Engineer: A phenylalanine sits on a loop of the target, at one side of the binding site. What protein is this, and where do we start?

Analyst: It is protein-Npi-phosphohistidine-sugar phosphotransferase from Bacillota, possibly one domain of it. Every structure and effect here is a model's prediction, plausible but untested.

Engineer: The target sequence is MGQLVRTELMDLNLKATDRTSVIRELTQLLDKEGCLFSQDGFLQDVFKREETGNTAVGFGVAIPHGKSPAVKEAAVVFGRSEAGIDWEAFDGSPVHTVFLLAVPDQQASNEHLKILAMLSRALINEEFRQELSEAKTKAEILGILEKVTQ

The starting 67-residue minibinder is MTKKELLQELFELYAVFGDKVSPEFVEAFKALIRGEDEKFSKEEYLRILREFRRDHPEEVEEVIPNQ

Modelled complex:
Amino acid sequence: MGQLVRTELMDLNLKATDRTSVIRELTQLLDKEGCLFSQDGFLQDVFKREETGNTAVGFGVAIPHGKSPAVKEAAVVFGRSEAGIDWEAFDGSPVHTVFLLAVPDQQASNEHLKILAMLSRALINEEFRQELSEAKTKAEILGILEKVTQ
Amino acid sequence: MTKKELLQELFELYAVFGDKVSPEFVEAFKALIRGEDEKFSKEEYLRILREFRRDHPEEVEEVIPNQ
């Protein structure tokens, strides 16, 4: 059974304050959990995707992602920053919540799009964002995210 | 269609298909999310959405519910 979201893939106190460093920091969790064949390969693909269009549109949220042969199993990494991250979001606000999505490069090319659709439908909801911002533990965040992924 | 509904649809399409959207789509989305309501009319938002769905009908139907 796929465990797309896990407490081991959460960082509630991101130390990095810029886009590139945050993506590197979160990618270390994927590597530690054995989700990647290559950390550098995944990073290259995430940065390539980010260059084609900013994944921080607003509401303090960014959803960097990569479909990559360097990914062993699909995963969503959750990051929270109290200080805020400069991501040049469309609404000009700093990013406080990051969802880094890793997806294997397979023939079923639409899996990552469905995950993105599911996340975006949840994230546009102000009540959902408020619930996430108020959660204090990884277990609470897991419970919130599992409602979306079921 | 309300402003909230437009924002929701533009956000979802951009999040999923951000590498396929036109520059006009991006500028309209930016204007909406920034609250720059006078840059694009409601009719222009609807045209942008209609053109995107027309240009990508199978991909949108499969990934984004059409209800």
């Amino acid at each position: 059974m796929g465990q797309l979201v896990r407490t081991e893939l959460m960082d509630l106190n991101l130390k990095a304050t810029d886009r590139t460093s945050v993506i590197r920091e979160l990618t270390q969790l994927l590597d530690k959990e054995g989700c990647l064949f290559s950390q550098d390969g995944f990073l290259q693909d995430v940065f390539k995707r980010e260059e084609t269009g900013n994944t921080a549109v607003g509401f303090g949220v960014a959803i960097p992602h990569g479909k990559s042969p360097a990914v062993k199993e699909a995963a969503v990494v959750f990051g929270r920053s109290e200080a805020g991250i400069d991501w040049e979001a469309f609404d000009g606000s700093p990013v406080h919540t990051v969802f880094l999505l890793a997806v294997p490069d397979q023939q079923a090319s639409n899996e990552h799009l469905k995950i993105l659709a599911m996340l975006s439908r949840a994230l546009i909801n102000e009540e959902f964002r408020q619930e996430l911002s108020e959660a204090k533990t990884k277990a609470e965040i897991l419970g919130i995210l599992e409602k979306v992924t079921q | 269609m309300t402003k909230k509904e437009l924002l929701q649809e533009l956000f979802e399409l951009y999040a999923v298909f951000g590498d396929k959207v036109s520059p006009e789509f991006v500028e309209a989305f930016k204007a909406l999310i920034r609250g720059e309501d006078e840059k694009f009319s409601k009719e222009e938002y609807l045209r942008i959405l209609r053109e995107f769905r027309r240009d990508h009908p199978e991909e949108v139907e499969e990934v984004i519910p059409n209800q």

How do they meet?

Analyst: That phenylalanine, the target's Phe90, faces the binder's second helix. The binder's first helix lies across the target's Val57 and its helix running from Asn110 to Ile124, which the binder's fourth helix also reaches. Each design is compared with the working design, the best so far.

Engineer: Does the D19W variant lose affinity for the target?

Analyst: Yes, predicted affinity is lost. In this binder loop, tryptophan only grazes the target's Thr52, as aspartate does, so the bulk buys little. Amid shifts elsewhere, the binder's Phe11 loses target Leu123 and its Val26 loses target Phe90.

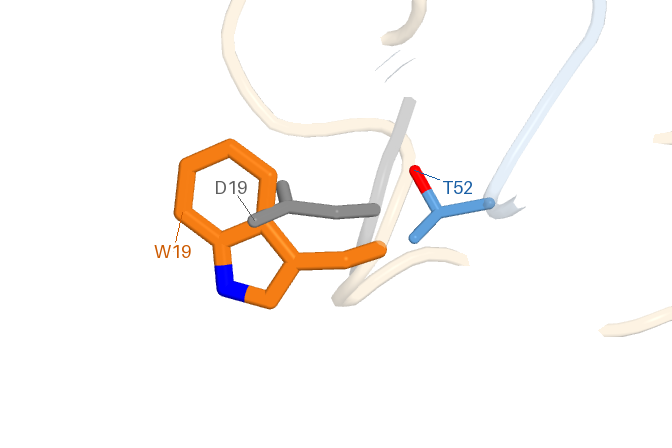
D19W beside target Thr52, with the old side chain gray, the new one orange and target residues blue. The close-ups each come from a single predicted structure, whose polar contacts are dashed; some don't hold up in repeat predictions, and the text doesn't count them.

Engineer: How does F29Y look for binding?

Analyst: Promising: modelled binding improves, and this becomes the working design. On the binder's second helix, phenylalanine rests against target Val57 and Phe90. Tyrosine keeps the Phe90 contact and hydrogen-bonds to the Val57 backbone, so its hydroxyl probably helps anchor the ring.

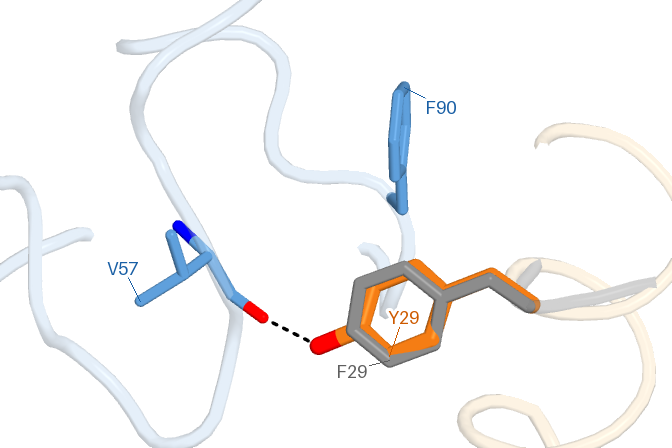
F29Y with target Val57 and Phe90.

Engineer: Would the E62D variant bind less well than the working design?

Analyst: No, about as well, by prediction. On the fourth helix, the shorter acid loses some packing but keeps the hydrogen bond to target Asn110 and the salt bridge to target Lys114, which may be what matters. Glutamate stays.

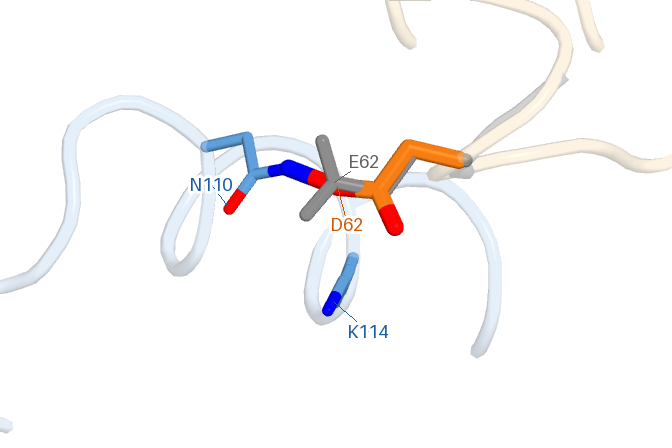
E62D with target Asn110 and Lys114.

Engineer: What verdict would you give I64F?

Analyst: Favourable; computed binding goes up, and we carry it forward. Isoleucine, just past the fourth helix, only brushes target Ala117 and Arg121. Phenylalanine settles against Ala117, whose small side chain plausibly leaves room for a ring. The gain comes despite the binder's Glu12 losing its salt bridge to target Arg121.

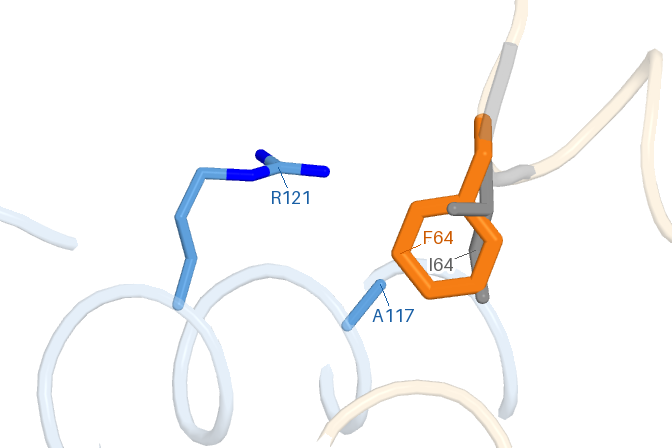
I64F with target Ala117 and Arg121.

Engineer: Does V16A cost affinity?

Analyst: Yes, predicted affinity falls. Valine on the first helix nestles against target Leu113, Leu116 and Ala117. Alanine scarcely reaches the leucines, likely leaving this hydrophobic patch underfilled.

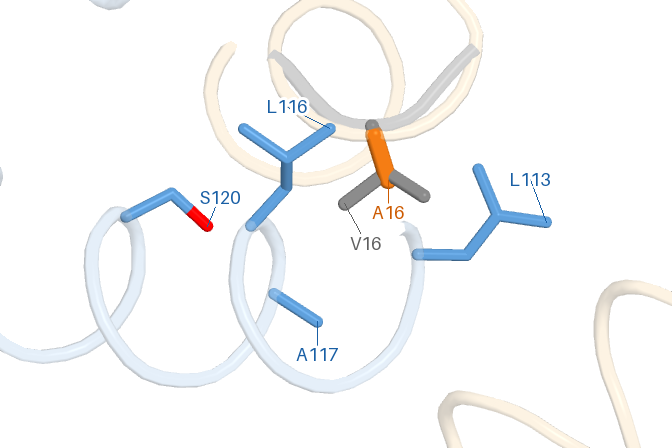
V16A with target Leu113, Leu116, Ala117 and Ser120.

Engineer: How does F11L/Y29V/F64L look?

Analyst: Very poor; modelled binding deteriorates sharply. The binder's Phe11 spans target Val57, Phe59, Ser120, Leu123 and Ile124, whereas leucine holds only Ile124. Binder Val29 cannot make tyrosine's hydrogen bond, and binder Leu64 leaves target Ala117. With these rings removed together, the blame cannot be divided.

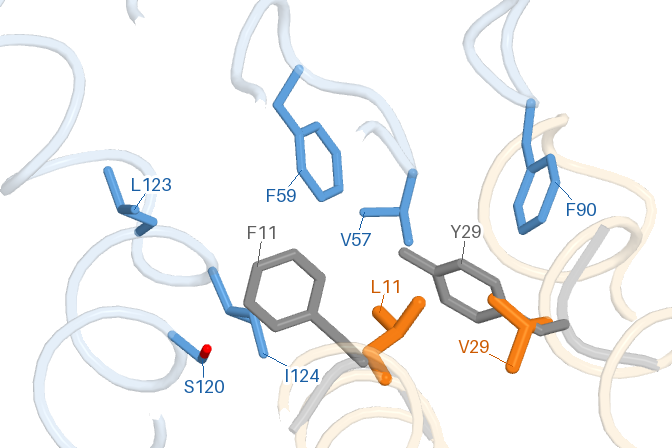
F11L and Y29V with target Val57, Phe59, Phe90, Ser120, Leu123 and Ile124.

Engineer: Would D19K bind less well than the working design?

Analyst: Yes, it is expected to bind less well. The binder's Asp19 now lies against target Arg49, while lysine hardly meets that residue or target Thr52. A positive charge is probably unwelcome beside the arginine.

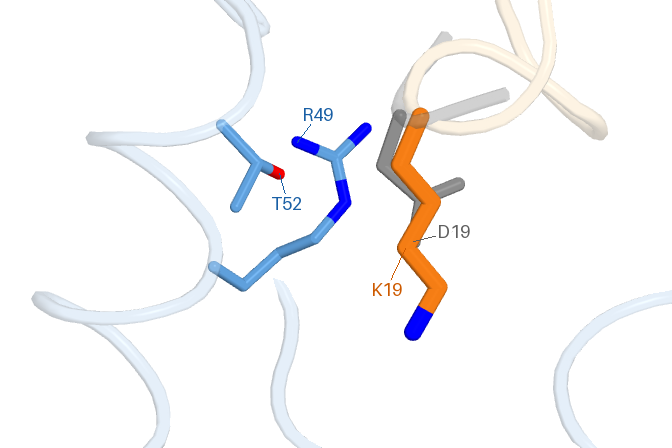
D19K with target Arg49 and Thr52.

Engineer: What is your verdict on L6F/I33L/Y45L?

Analyst: Neutral; predicted binding is flat, so none is kept. Binder positions 6 and 45 make no lasting target contact before or after. At 33, on the second helix, leucine retains target Gly58, Phe59 and Phe90 but drops Asp91, suggesting that a similar hydrophobe can serve.

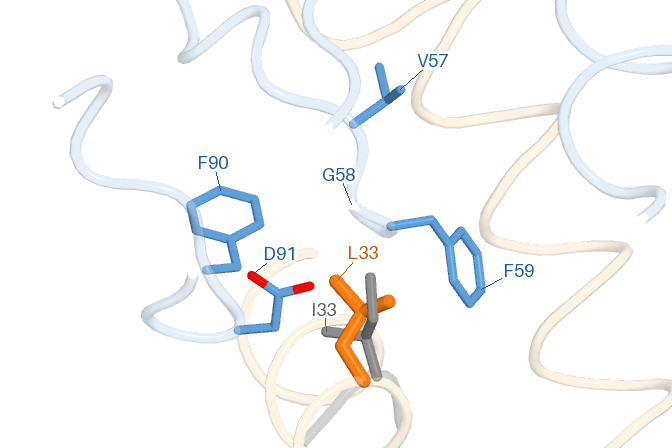
I33L with target Val57, Gly58, Phe59, Phe90 and Asp91.

Engineer: Does F11L/E12Y/I33V lose affinity?

Analyst: Yes, much of it, in the model. Binder Leu11 keeps only target Val57 and Ser120, and the shorter Val33 gives up target Phe90 and Asp91. At binder position 12, tyrosine trades glutamate's contact with target Ser120 for Leu116 and Ala117. Thinner hydrophobic packing is a likely cause, though no replacement is isolated.

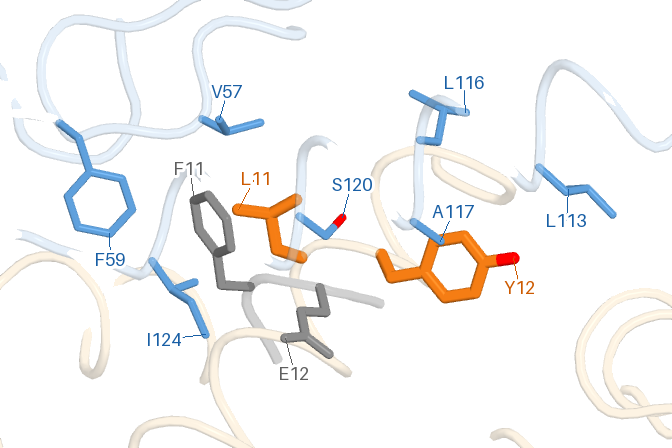
F11L and E12Y with target Val57, Phe59, Leu113, Leu116, Ala117, Ser120 and Ile124.

Engineer: How does G18T look for binding?

Analyst: Very poor; computed binding drops steeply. The glycine, in the loop after the first helix, skims target Arg49, Thr52 and Gly53. Threonine hydrogen-bonds to Arg49 and presses on Gly53, so the contacts do not explain the loss. Perhaps the loop needs a backbone shape that glycine adopts more easily.

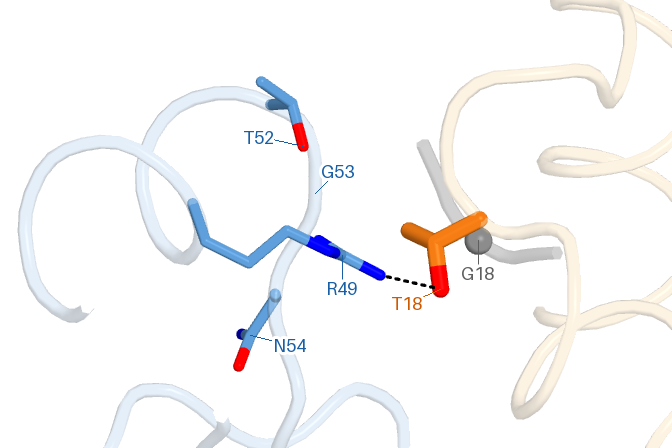
G18T with target Arg49, Thr52, Gly53 and Asn54.

Engineer: Would D19Y/V63I/F64Y bind less well?

Analyst: Yes, far less well, the model predicts. Binder Tyr19 touches target Arg49 and Thr52 but lacks aspartate's charge. Isoleucine at 63 moves that position's contact from target Leu113 to Ala117, and binder Tyr64 loses steady hold of the target. The neighbouring replacements may compete for space, but their effects are entangled.

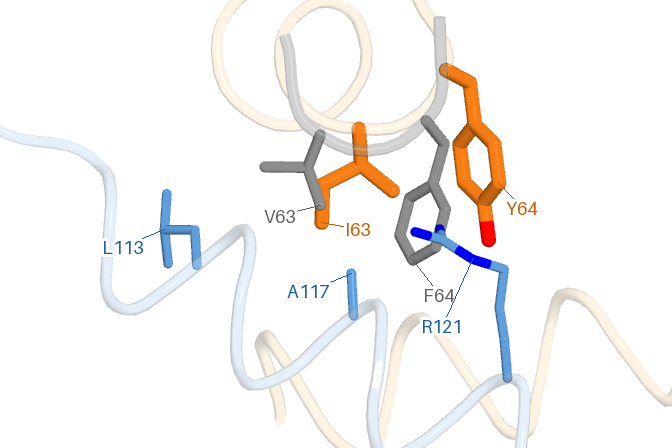
V63I and F64Y with target Leu113, Ala117 and Arg121.

Engineer: What verdict would you give Y29W?

Analyst: Unfavourable; predicted binding goes down. Tryptophan keeps both the hydrogen bond to the target's Val57 backbone and the contact with its Phe90. However, the binder's Ile33 loses target Gly58 and Phe59, so the larger ring may crowd its neighbour.

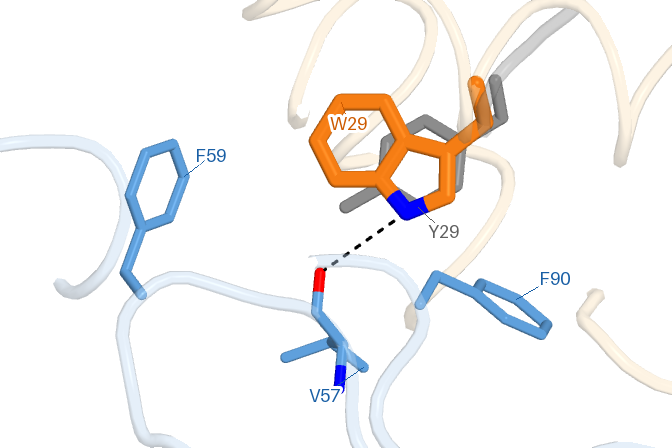
Y29W with target Val57, Phe59 and Phe90.

Engineer: Does Y14R/G18L/D19Q lose affinity?

Analyst: Yes, the expected loss is large. On the first helix, Arg14 preserves tyrosine's hydrogen bond to the target's Asn54 backbone and its Phe90 contact, but not its packing against Asn54 and Val57. Binder Leu18 reaches target Arg49 and Thr55, while binder Gln19 stays on Arg49, uncharged. Losing glycine could matter again, as could the other replacements.

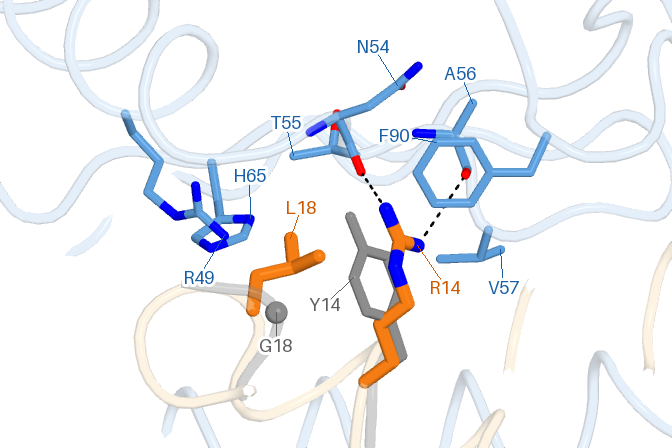
Y14R and G18L with target Arg49, Asn54, Thr55, Ala56, Val57, His65 and Phe90.

Engineer: How does Q8E look?

Analyst: Unremarkable, with modelled binding unchanged. Either side chain on the first helix leans on target Ile124, a contact that needs no particular charge. The binder's Glu12 regains its salt bridge to target Arg121 without evident benefit. Glutamine stays.

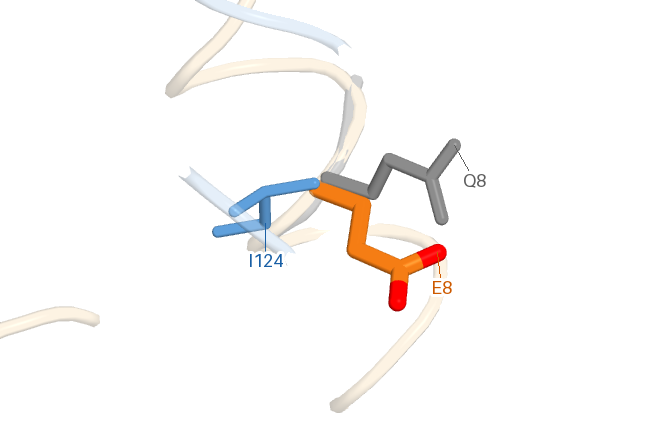
Q8E with target Ile124.

Engineer: Would E12R bind less well than the working design?

Analyst: No, it is predicted to bind about as well, and is not adopted. Glutamate rests on target Ser120, while arginine puts a like charge near target Arg121. Tolerance of that reversal suggests charge matters little here.

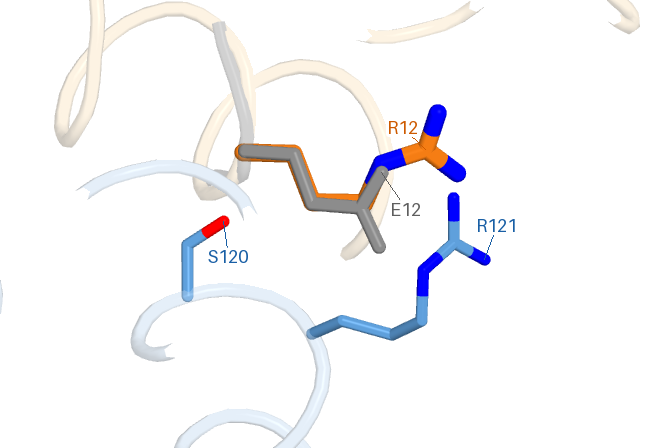
E12R with target Ser120 and Arg121.

Engineer: Your verdict on F11W/Y14Q/I33G?

Analyst: Strongly unfavourable; computed binding goes far down. Binder Trp11 keeps phenylalanine's contacts and adds a hydrogen bond to the target's Val57 backbone. But binder Gln14 retains only target Phe90, and Gly33 loses hold altogether and may loosen its helix. Those losses could mask whatever tryptophan offers.

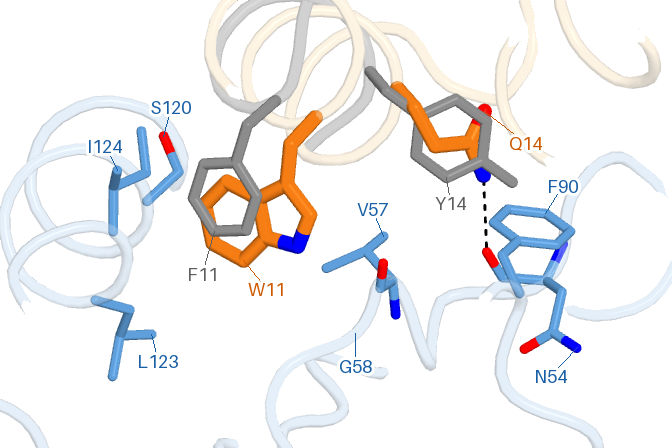
F11W and Y14Q with target Asn54, Val57, Gly58, Phe90, Ser120, Leu123 and Ile124.

Engineer: Does L7M/E12A/V16I lose affinity?

Analyst: Yes, predicted affinity falls heavily. Binder Met7 gives up leucine's packing on target Phe59 and Ile124, and binder Ala12 only grazes the target helix. Binder Ile16 gains a backbone hydrogen bond to target His65 but loses Leu113. As the binder's Tyr14 also sheds contacts, the whole first helix may sit differently.

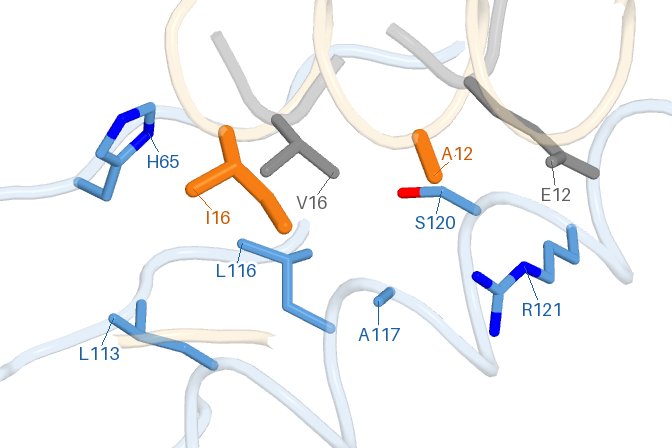
V16I and E12A with target His65, Leu113, Leu116, Ala117, Ser120 and Arg121.

Engineer: How does Q8E/E12Q/I33L look?

Analyst: Promising: modelled binding improves, making this the working design. Binder Glu8 stays on target Ile124, and Gln12 joins it there, leaving target Ser120. Binder Leu33 keeps target Gly58 and Phe90 but loses Phe59 and Asp91. Elsewhere, the binder's Ala15 meets target Val57 and its Asp19 forms a salt bridge with target Arg49. Q8E alone and I33L in other company look neutral, but Gln12 is never tried alone, so credit goes to the combination.

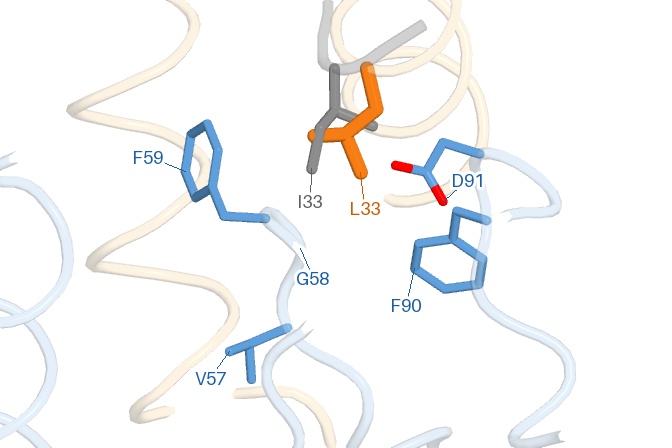
I33L with target Val57, Gly58, Phe59, Phe90 and Asp91.

Engineer: Would R34E bind less well than the working design?

Analyst: Yes, less well, by prediction. Arginine on the second helix hydrogen-bonds to the target's Phe90 backbone. Glutamate loses that bond and brings a negative charge near target Asp91, both plausible costs.

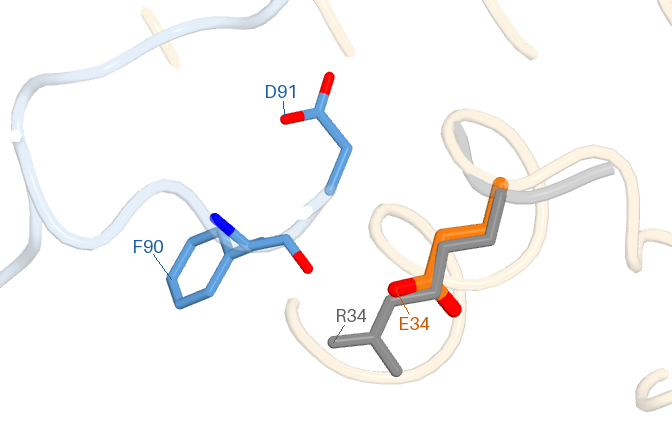
R34E with target Phe90 and Asp91.

Engineer: Which design is best overall?

Analyst: The one carrying Q8E/E12Q/F29Y/I33L/I64F, predicted to bind far better than the start, with a confidently modelled interface.

Its sequence is MTKKELLEELFQLYAVFGDKVSPEFVEAYKALLRGEDEKFSKEEYLRILREFRRDHPEEVEEVFPNQ

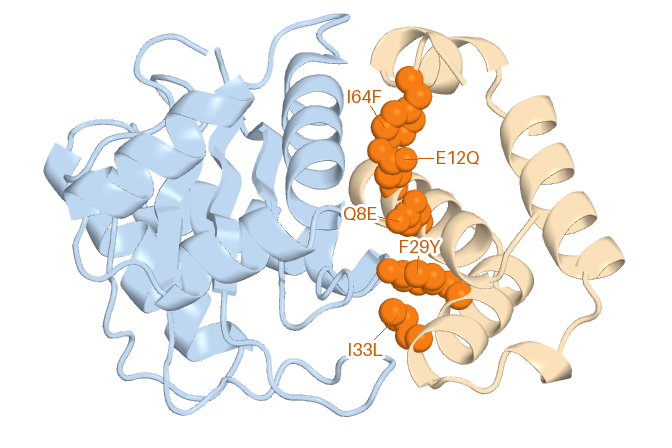
The whole final complex, target pale blue and binder pale orange, with side chains that differ from the start as orange spheres.

Engineer: So what does this target want from a binder?

Analyst: The predictions favour hydrophobic cover of the target's Val57, Phe59 and Phe90 and of its helix from Leu113 to Ile124. On the binder, that means Tyr29, which also bonds to the target backbone, Val16 and Phe64. Phe11, Tyr14 and isoleucine or leucine at 33 appear important too, though they are changed only in combinations.

Around that core, the predictions favour binder Asp19 beside target Arg49, binder Arg34 at the target's Phe90 backbone, and glycine at 18. Either acid serves at 62, facing target Asn110 and Lys114, while binder positions 8 and 12 tolerate changes of charge. They argue against shrinking the core side chains, enlarging Tyr29 to tryptophan, reversing the charge at 19 or 34, and replacing Gly18, even when that adds a hydrogen bond.